# Redesigning an antibody against a Halobacteriales metal-binding protein

The target is a metal-binding protein from Halobacteriales, possibly a single domain of it: MQKTELLHLHSLFAELKRHLEREDAIDGPLEPYESMAVRPAHAHRSKDRHREATIELASTIADELAKNSKYADDGQVSTAAADG

The starting antibody Fv, numbered sequentially along each chain: VH: QVQLVQSGAEVKKPGASVKVSCKASGYTFTYYAIHWVRQAPGQGLEWMGWIKTKRGGTNYAQKFQGRVTMTRDTSISTAYMELSRLRSDDTAVYYCARTNYGYDSDGDYPKGYWGQGTLVTVSS VL: DIQMTQSPSSLSASVGDRVTITCRASQSIYYFLNWYQQKPGKAPKLLIYAADNLASGVPSRFSGSGSGTDFTLTISSLQPEDFATYYCQQNRRPPYTFGQGTKVEIK

This is the structural model for those sequences.
Amino acid sequence: MQKTELLHLHSLFAELKRHLEREDAIDGPLEPYESMAVRPAHAHRSKDRHREATIELASTIADELAKNSKYADDGQVSTAAADG
Amino acid sequence: QVQLVQSGAEVKKPGASVKVSCKASGYTFTYYAIHWVRQAPGQGLEWMGWIKTKRGGTNYAQKFQGRVTMTRDTSISTAYMELSRLRSDDTAVYYCARTNYGYDSDGDYPKGYWGQGTLVTVSS
Amino acid sequence: DIQMTQSPSSLSASVGDRVTITCRASQSIYYFLNWYQQKPGKAPKLLIYAADNLASGVPSRFSGSGSGTDFTLTISSLQPEDFATYYCQQNRRPPYTFGQGTKVEIK
């Protein structure tokens, strides 16, 4: 995959994240993605950094959706950090 | 301009509770998490936990489980950390810190966003 | 929990010296590492994020390197205002632990 194609994919998932946050479907900000400090606009970051960020973003969105009580009845097990 | 302003210094006796506030301004409060970090006199930094401000989800360091409660009031853009059953070794400066990135961050280079600190002294 | 170990605990150096501080994680944290500078009575100041990215407003004499478990903060030419304590912090997994700190003293 070319870097420009990967940047487009990273942008697409970032837009999905923003949409889901606005719809209150996930509880942002999304760790560990946010802490990777790699955004689609950071064109100077390596292809590997963007690939890792894109994968982590997709995975974290999925995990957050599984934790939303509206979707929990589908048998999803949440491992999200919570208070004791 | 992002700003975190904390409540004033407190003196407490062992066994009491303290609640420190952190008022945020200059950004959309519900888009960023708040971390709490403390520093005992002459010692290093110790992470206590974070709170996601939109829905109130929390994560506490195991050392503080059962004694710490982190909350927020989105109507006044304020985060709170309450520590109960205080001991003398809880004497520290308590800092709030906002995450560098949140919902509306793209392309920005972070500066680091910390409150000024709140000294809590626990003495008999 | 991920343990963060800094080395050295303290050092003394002259203005203009190259200073190197290391930080080791007890398990891989990839590049999820921040560096902070703290002066007495002040909140920590972010220097480096994601191992090697300079925070906004930080002088270019500061740089970070490393990934996985071994990380380095370098000050290429130490200045009088760089007297401070430096901390690393991992932010891969909660609890987001700090190193014990490195005190840098100017001769």

Every structure and change in binding described here is a computational prediction, not an experimental observation.

## VH Y101R + VH G107N + VL N53D + VL N91H

The starting design, our first reference, has no reliable pose and so no known contacts. What comes of four substitutions across CDR-H3, CDR-L2 and CDR-L3? Predicted affinity is lower. The pose stays uncertain, and no single substitution can be blamed.

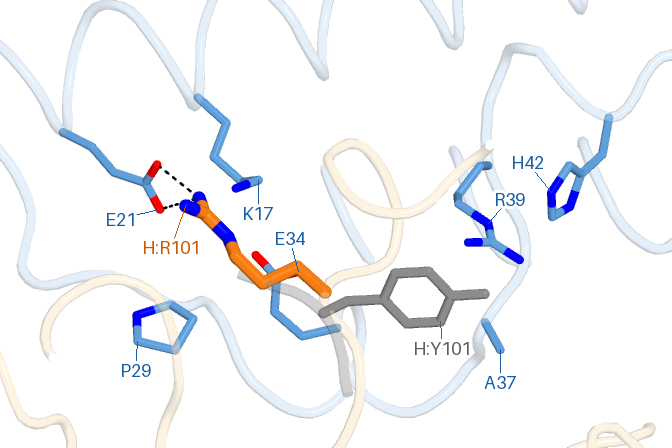
VH Y101R near target E21, E34 and R39, with the old side chain gray, the new one orange and target residues blue. Dashes in these pictures mark polar contacts in a single prediction; the text follows the consensus of the predictions, so the two can differ.

## VH G102L

What if this CDR-H3 glycine, its partners unknown, takes on leucine's hydrophobic bulk? Computed binding hardly moves. The model still cannot place the antibody, and the reference stands.

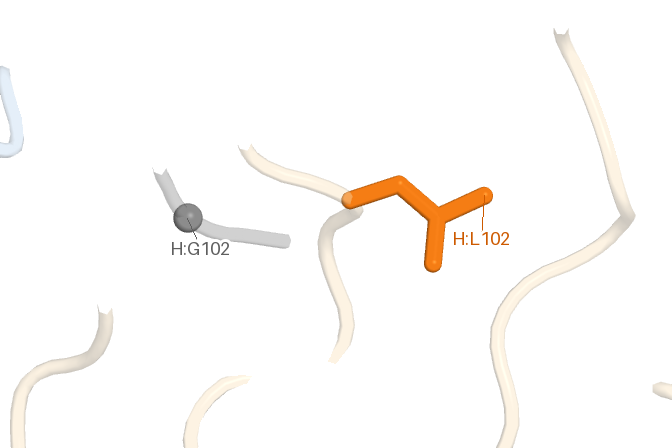
VH G102L, with the old binder laid onto the new pose and no target residue close enough to draw.

## VL R92E

This CDR-L3 arginine has no established contacts either. Does reversing its charge matter? The substitution is computed to be unfavorable. The target is acidic and might repel glutamate, but without a dependable pose that is conjecture.

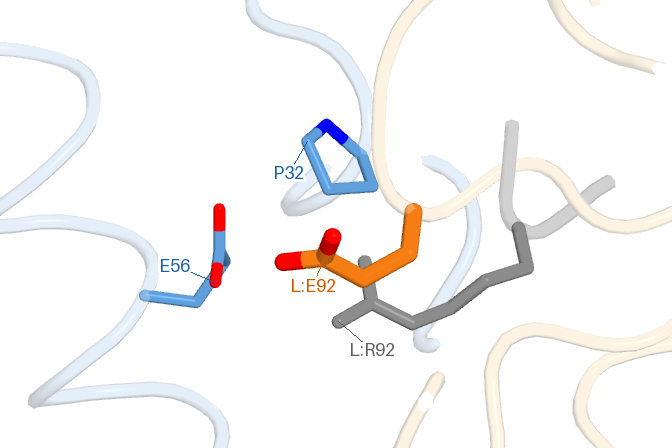
VL R92E with target P32 and E56.

## VH D106Q

How about removing a negative charge from CDR-H3, again with no known partner? Predicted affinity is about level, the pose remains unresolved, and aspartate stays.

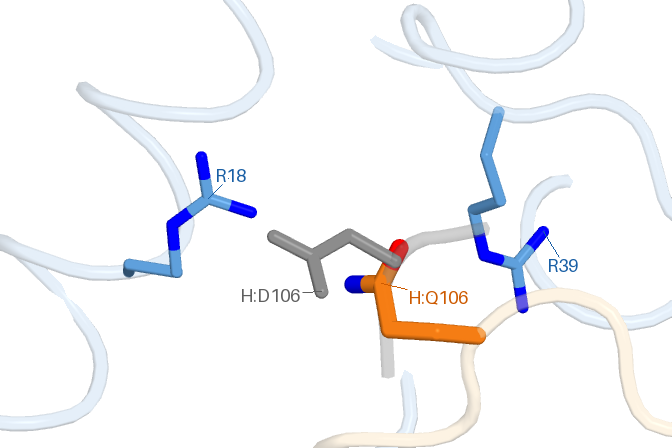
VH D106Q with target R18 and R39.

## VL P94T

What happens when a CDR-L3 proline with no assigned contacts becomes threonine? The design is more likely to bind, by the model, and becomes the reference, now with a definable pose. Threonine makes no lasting contact itself, so the benefit may come from freeing the loop's backbone.

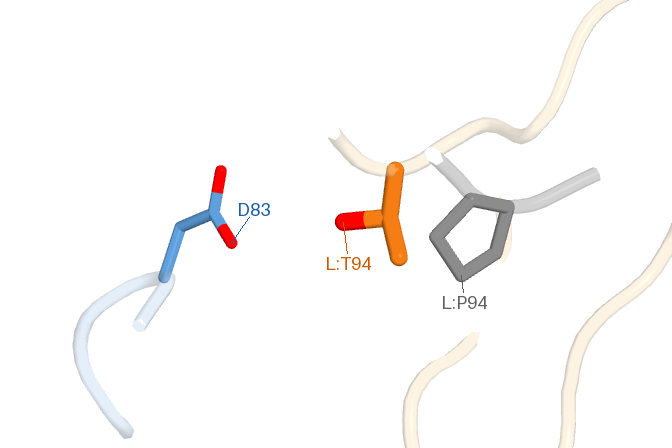
VL P94T with target D83.

## VL Y49W

This framework tyrosine rests against target A37. How does a larger ring fare? The modelled interface deteriorates. The pose becomes uncertain again, perhaps because the site fits tyrosine too closely to accept tryptophan.

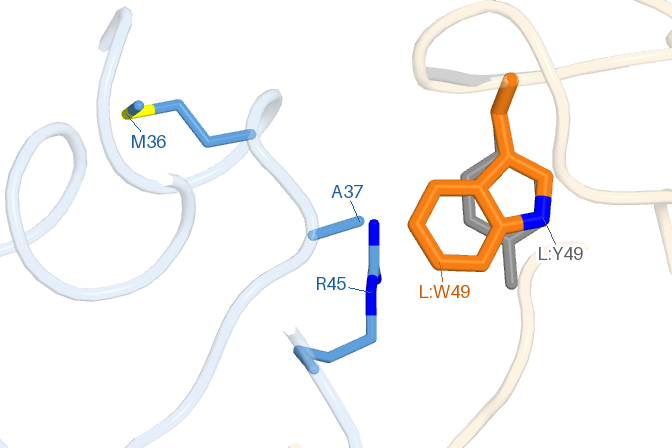
VL Y49W laid onto the earlier design's pose, with target M36, A37 and R45.

## VH K52R + VH R55T + VH Y103R + VL Y31S

In CDR-H2, VH K52 forms a salt bridge with target E64 and hydrogen-bonds to the backbone of target D27 and P29, while VH R55 bonds to target N68 and the D24 backbone. VH Y103 touches target R18 and E21, and VL Y31 touches target M36 and R49. What follows from replacing all four?

Computed binding goes down. No trustworthy pose remains, plausibly because so many contacts are disturbed together.

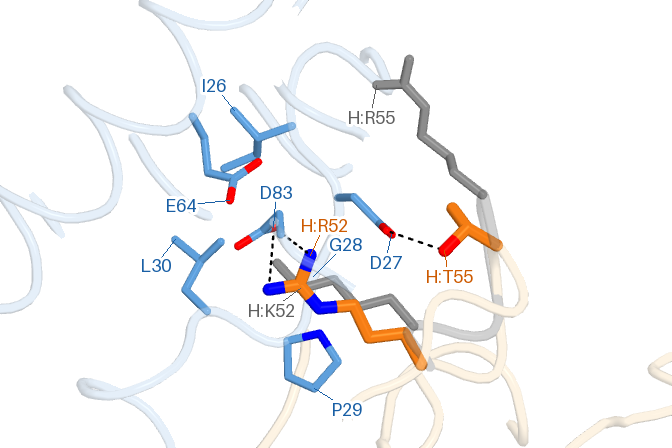
VH K52R + VH R55T with target D27, P29, E64 and neighbors.

## VH Y103I

Does the CDR-H3 contact with target R18 and E21 depend on an aromatic ring? Predicted affinity is essentially unchanged, and the reference stands. Isoleucine keeps only the E21 contact, and VH R55 loses target N68, so the ring seems dispensable.

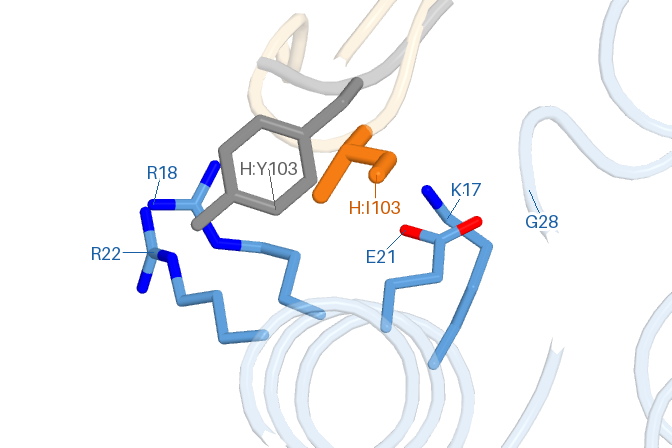
VH Y103I with target R18, E21 and G28.

## VH G57V + VH Y103W + VL R92L + VL T94R

VH G57 grazes target D27, VH Y103 meets target R18 and E21, VL R92 brushes target P32, and VL T94 has no steady partner. What does this mostly bulkier set do?

The modelled interface is no better or worse, and the set is dropped. Tryptophan hydrogen-bonds to target E21 and the new arginine reaches target E31, but contacts with target P32, E34 and N68 disappear. Gains and losses may cancel.

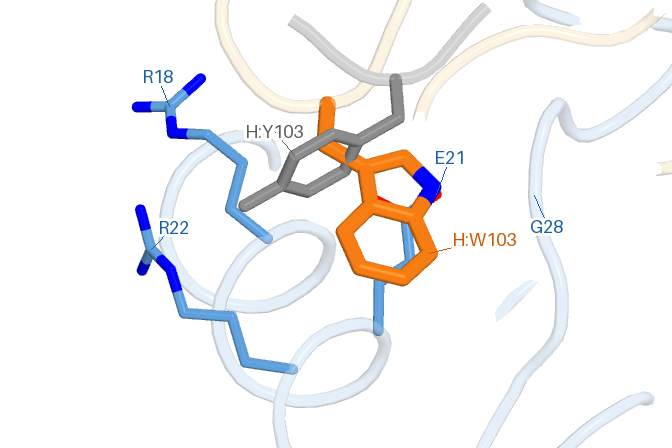
VH Y103W with target R18, E21 and R22.

## VH Y31D

This CDR-H1 tyrosine only skims target P29. Would a negative charge register here? Computed binding holds steady, and tyrosine stays. Aspartate is equally peripheral, which probably explains the indifference, although VH R55 trades hydrogen bonds for a salt bridge with target D27.

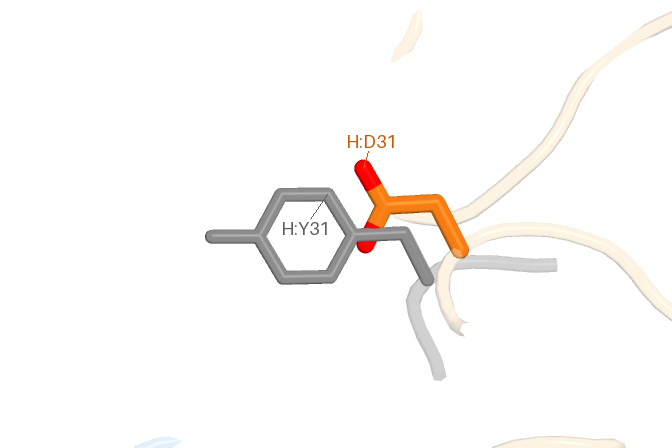
VH Y31D, with no target residue close enough to draw.

## VL F32M

In CDR-L1, VL F32 lies against target P32 and M36. What if the rigid ring becomes a flexible chain? Predicted affinity is much higher, giving a new reference. Methionine keeps both partners and adds target S35, likely because it can mold itself to this stretch of helix.

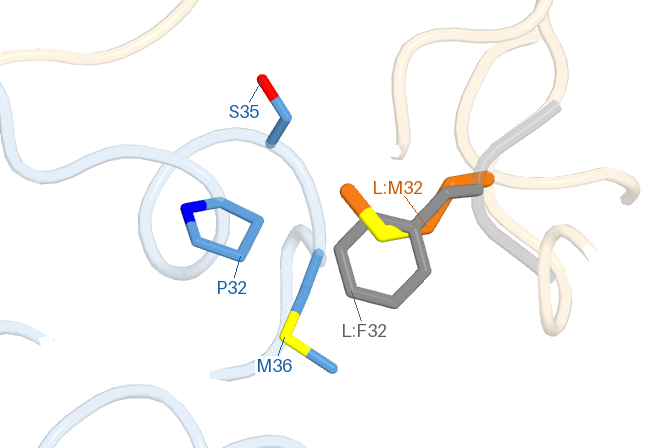
VL F32M with target P32, S35 and M36.

## VL Y31F

Next door, VL Y31 touches target M36 and R49 and hydrogen-bonds to the M36 backbone. What is its hydroxyl worth? The modelled interface improves without it, and phenylalanine is carried forward. The ring now also meets target V38 and E52, while VL Y30 reaches target E56. The hydroxyl may have held the loop in a less suitable position.

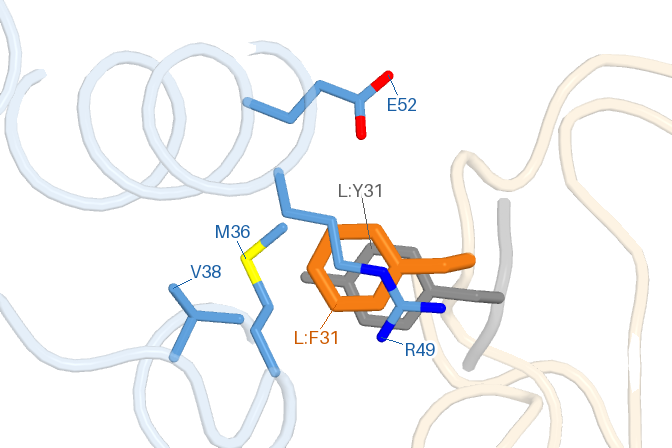
VL Y31F with target M36, V38, R49 and E52.

## VH Y31K + VH G102S + VL I29V + VL M32F

VH Y31 and G102 sit at the edge of target P29, the glycine also near target E34. VL I29 has no steady partner, and VL M32 spans target P32, S35 and M36. How does changing these together turn out?

Computed binding goes down sharply. Serine gains a backbone hydrogen bond to target R39, but phenylalanine holds only target M36, and CDR-H3 loses contacts. Given the earlier F32M round, its reversal is the main suspect, though the others may contribute.

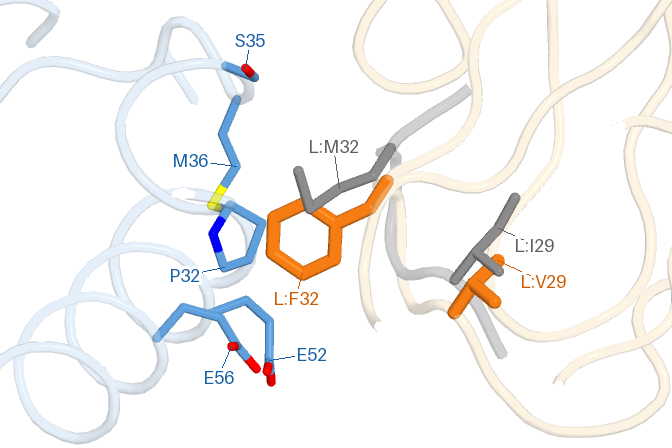
VL M32F + VL I29V with target P32, S35, M36, E52 and E56.

## VH A33I + VH G57H + VH Y103I + VL R92K

VH A33 touches target P29, VH G57 grazes target D27, VH Y103 contacts target E21, and VL R92 forms a salt bridge with target E56. What is the net effect of replacing them?

The combination is computed to be favorable and becomes the reference. VH H57 hydrogen-bonds to target D27, VH I33 keeps target P29, and VH I103 extends to target G28 and P29, while VL K92 gives up the salt bridge. A closer fit around this target loop may be responsible, but no one substitution earns the credit, and VH Y103I alone was neutral earlier.

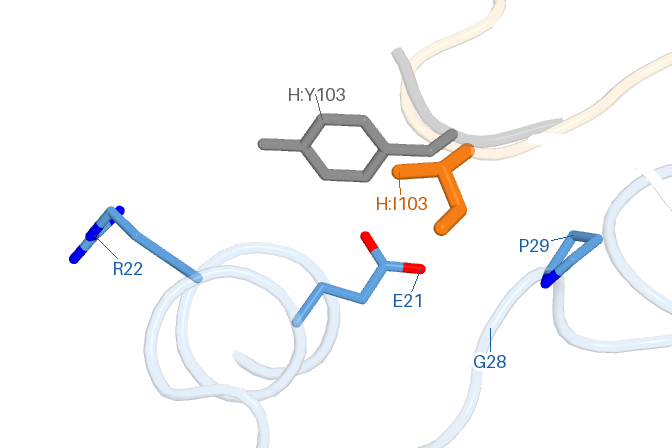
VH Y103I with target E21, R22, G28 and P29.

## VH K54R + VH T99N + VH G102S + VH S105G

VH K54 pairs with target D24. In CDR-H3, VH T99 lightly touches target E31 and S35, VH G102 target P29 and E34, and VH S105 target R39. Where do these modest substitutions lead?

The variant is less likely to bind, by the model, and is discarded. Arginine keeps the salt bridge and asparagine bonds to target E31, while VH R55 loses a hydrogen bond to the target I26 backbone. The contacts offer no clear explanation.

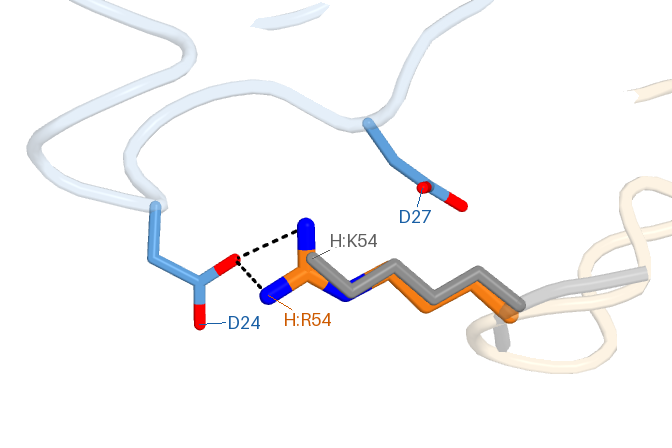
VH K54R with target D24 and D27.

## VL F31A

The ring covers target M36, V38 and R49. What if only a methyl group remains? Predicted affinity stays about the same, and phenylalanine is retained. Alanine touches just target R49, but new hydrogen bonds from VL Y30 to target E56 and VL N53 to target R45 may compensate. The earlier gain here thus may owe more to losing the hydroxyl than to the ring's contacts.

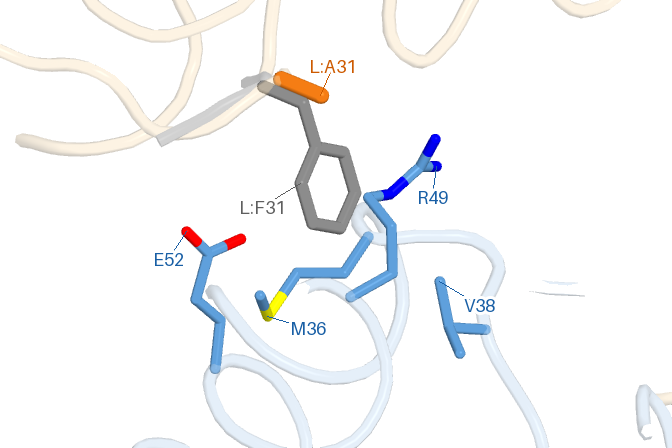
VL F31A with target M36, V38, R49 and E52.

## VL Y30L

This CDR-L1 tyrosine leans on target E52 and E56. Can leucine do the same job? Computed binding shows little change, and the reference stands. Leucine keeps only target E52, suggesting that the E56 contact adds little.

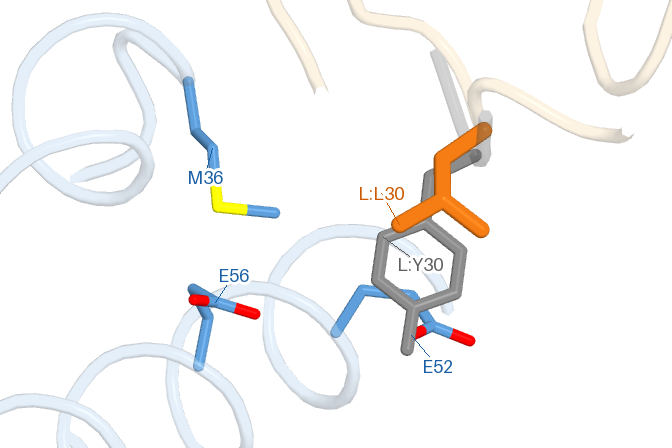
VL Y30L with target M36, E52 and E56.

## VL Y49Q

How does a slimmer, polar side chain fare where tyrosine meets target A37? Predicted affinity is lower. Glutamine merely brushes target S35 and A37. Since tryptophan also fared worse, the site appears to need tyrosine's particular size and shape.

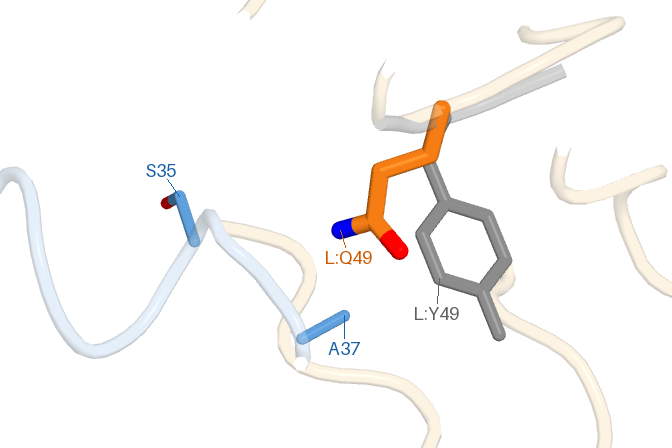
VL Y49Q with target S35 and A37.

## What the target wants

The best design carries VH A33I + G57H + Y103I and VL Y31F + F32M + R92K + P94T. It has a confidently modelled interface and a far higher predicted affinity than the start.

Its sequence: VH: QVQLVQSGAEVKKPGASVKVSCKASGYTFTYYIIHWVRQAPGQGLEWMGWIKTKRGHTNYAQKFQGRVTMTRDTSISTAYMELSRLRSDDTAVYYCARTNYGIDSDGDYPKGYWGQGTLVTVSS VL: DIQMTQSPSSLSASVGDRVTITCRASQSIYFMLNWYQQKPGKAPKLLIYAADNLASGVPSRFSGSGSGTDFTLTISSLQPEDFATYYCQQNKRTPYTFGQGTKVEIK

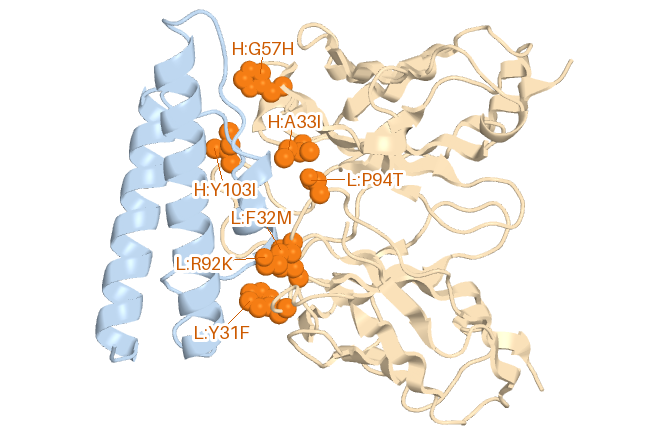
The whole final complex, with the target pale blue, the binder pale orange and side chains that differ from the start as orange spheres.

The predictions most clearly favor flexible, hydrophobic methionine at VL 32 against target P32, S35 and M36. They also favor tyrosine at VL 49 against target A37, threonine over proline at VL 94, and a nonpolar residue at VL 31, large or small.

Charges complement each other in the final model, although these pairs were never tested singly. VH K52, K54 and R55 engage target E64, D24 and D27, with VH H57 bonding to D27, and VL D52 faces target R45 and R49. Hydrophobic VH I33 and I103 cover target P29, and VH Y101 meets target E34 and A37.

VH 31, VH 103 and VL 30 appear tolerant of the single changes tried. The predictions argue against phenylalanine at VL 32, tryptophan or glutamine at VL 49 and, more tentatively, glutamate at VL 92.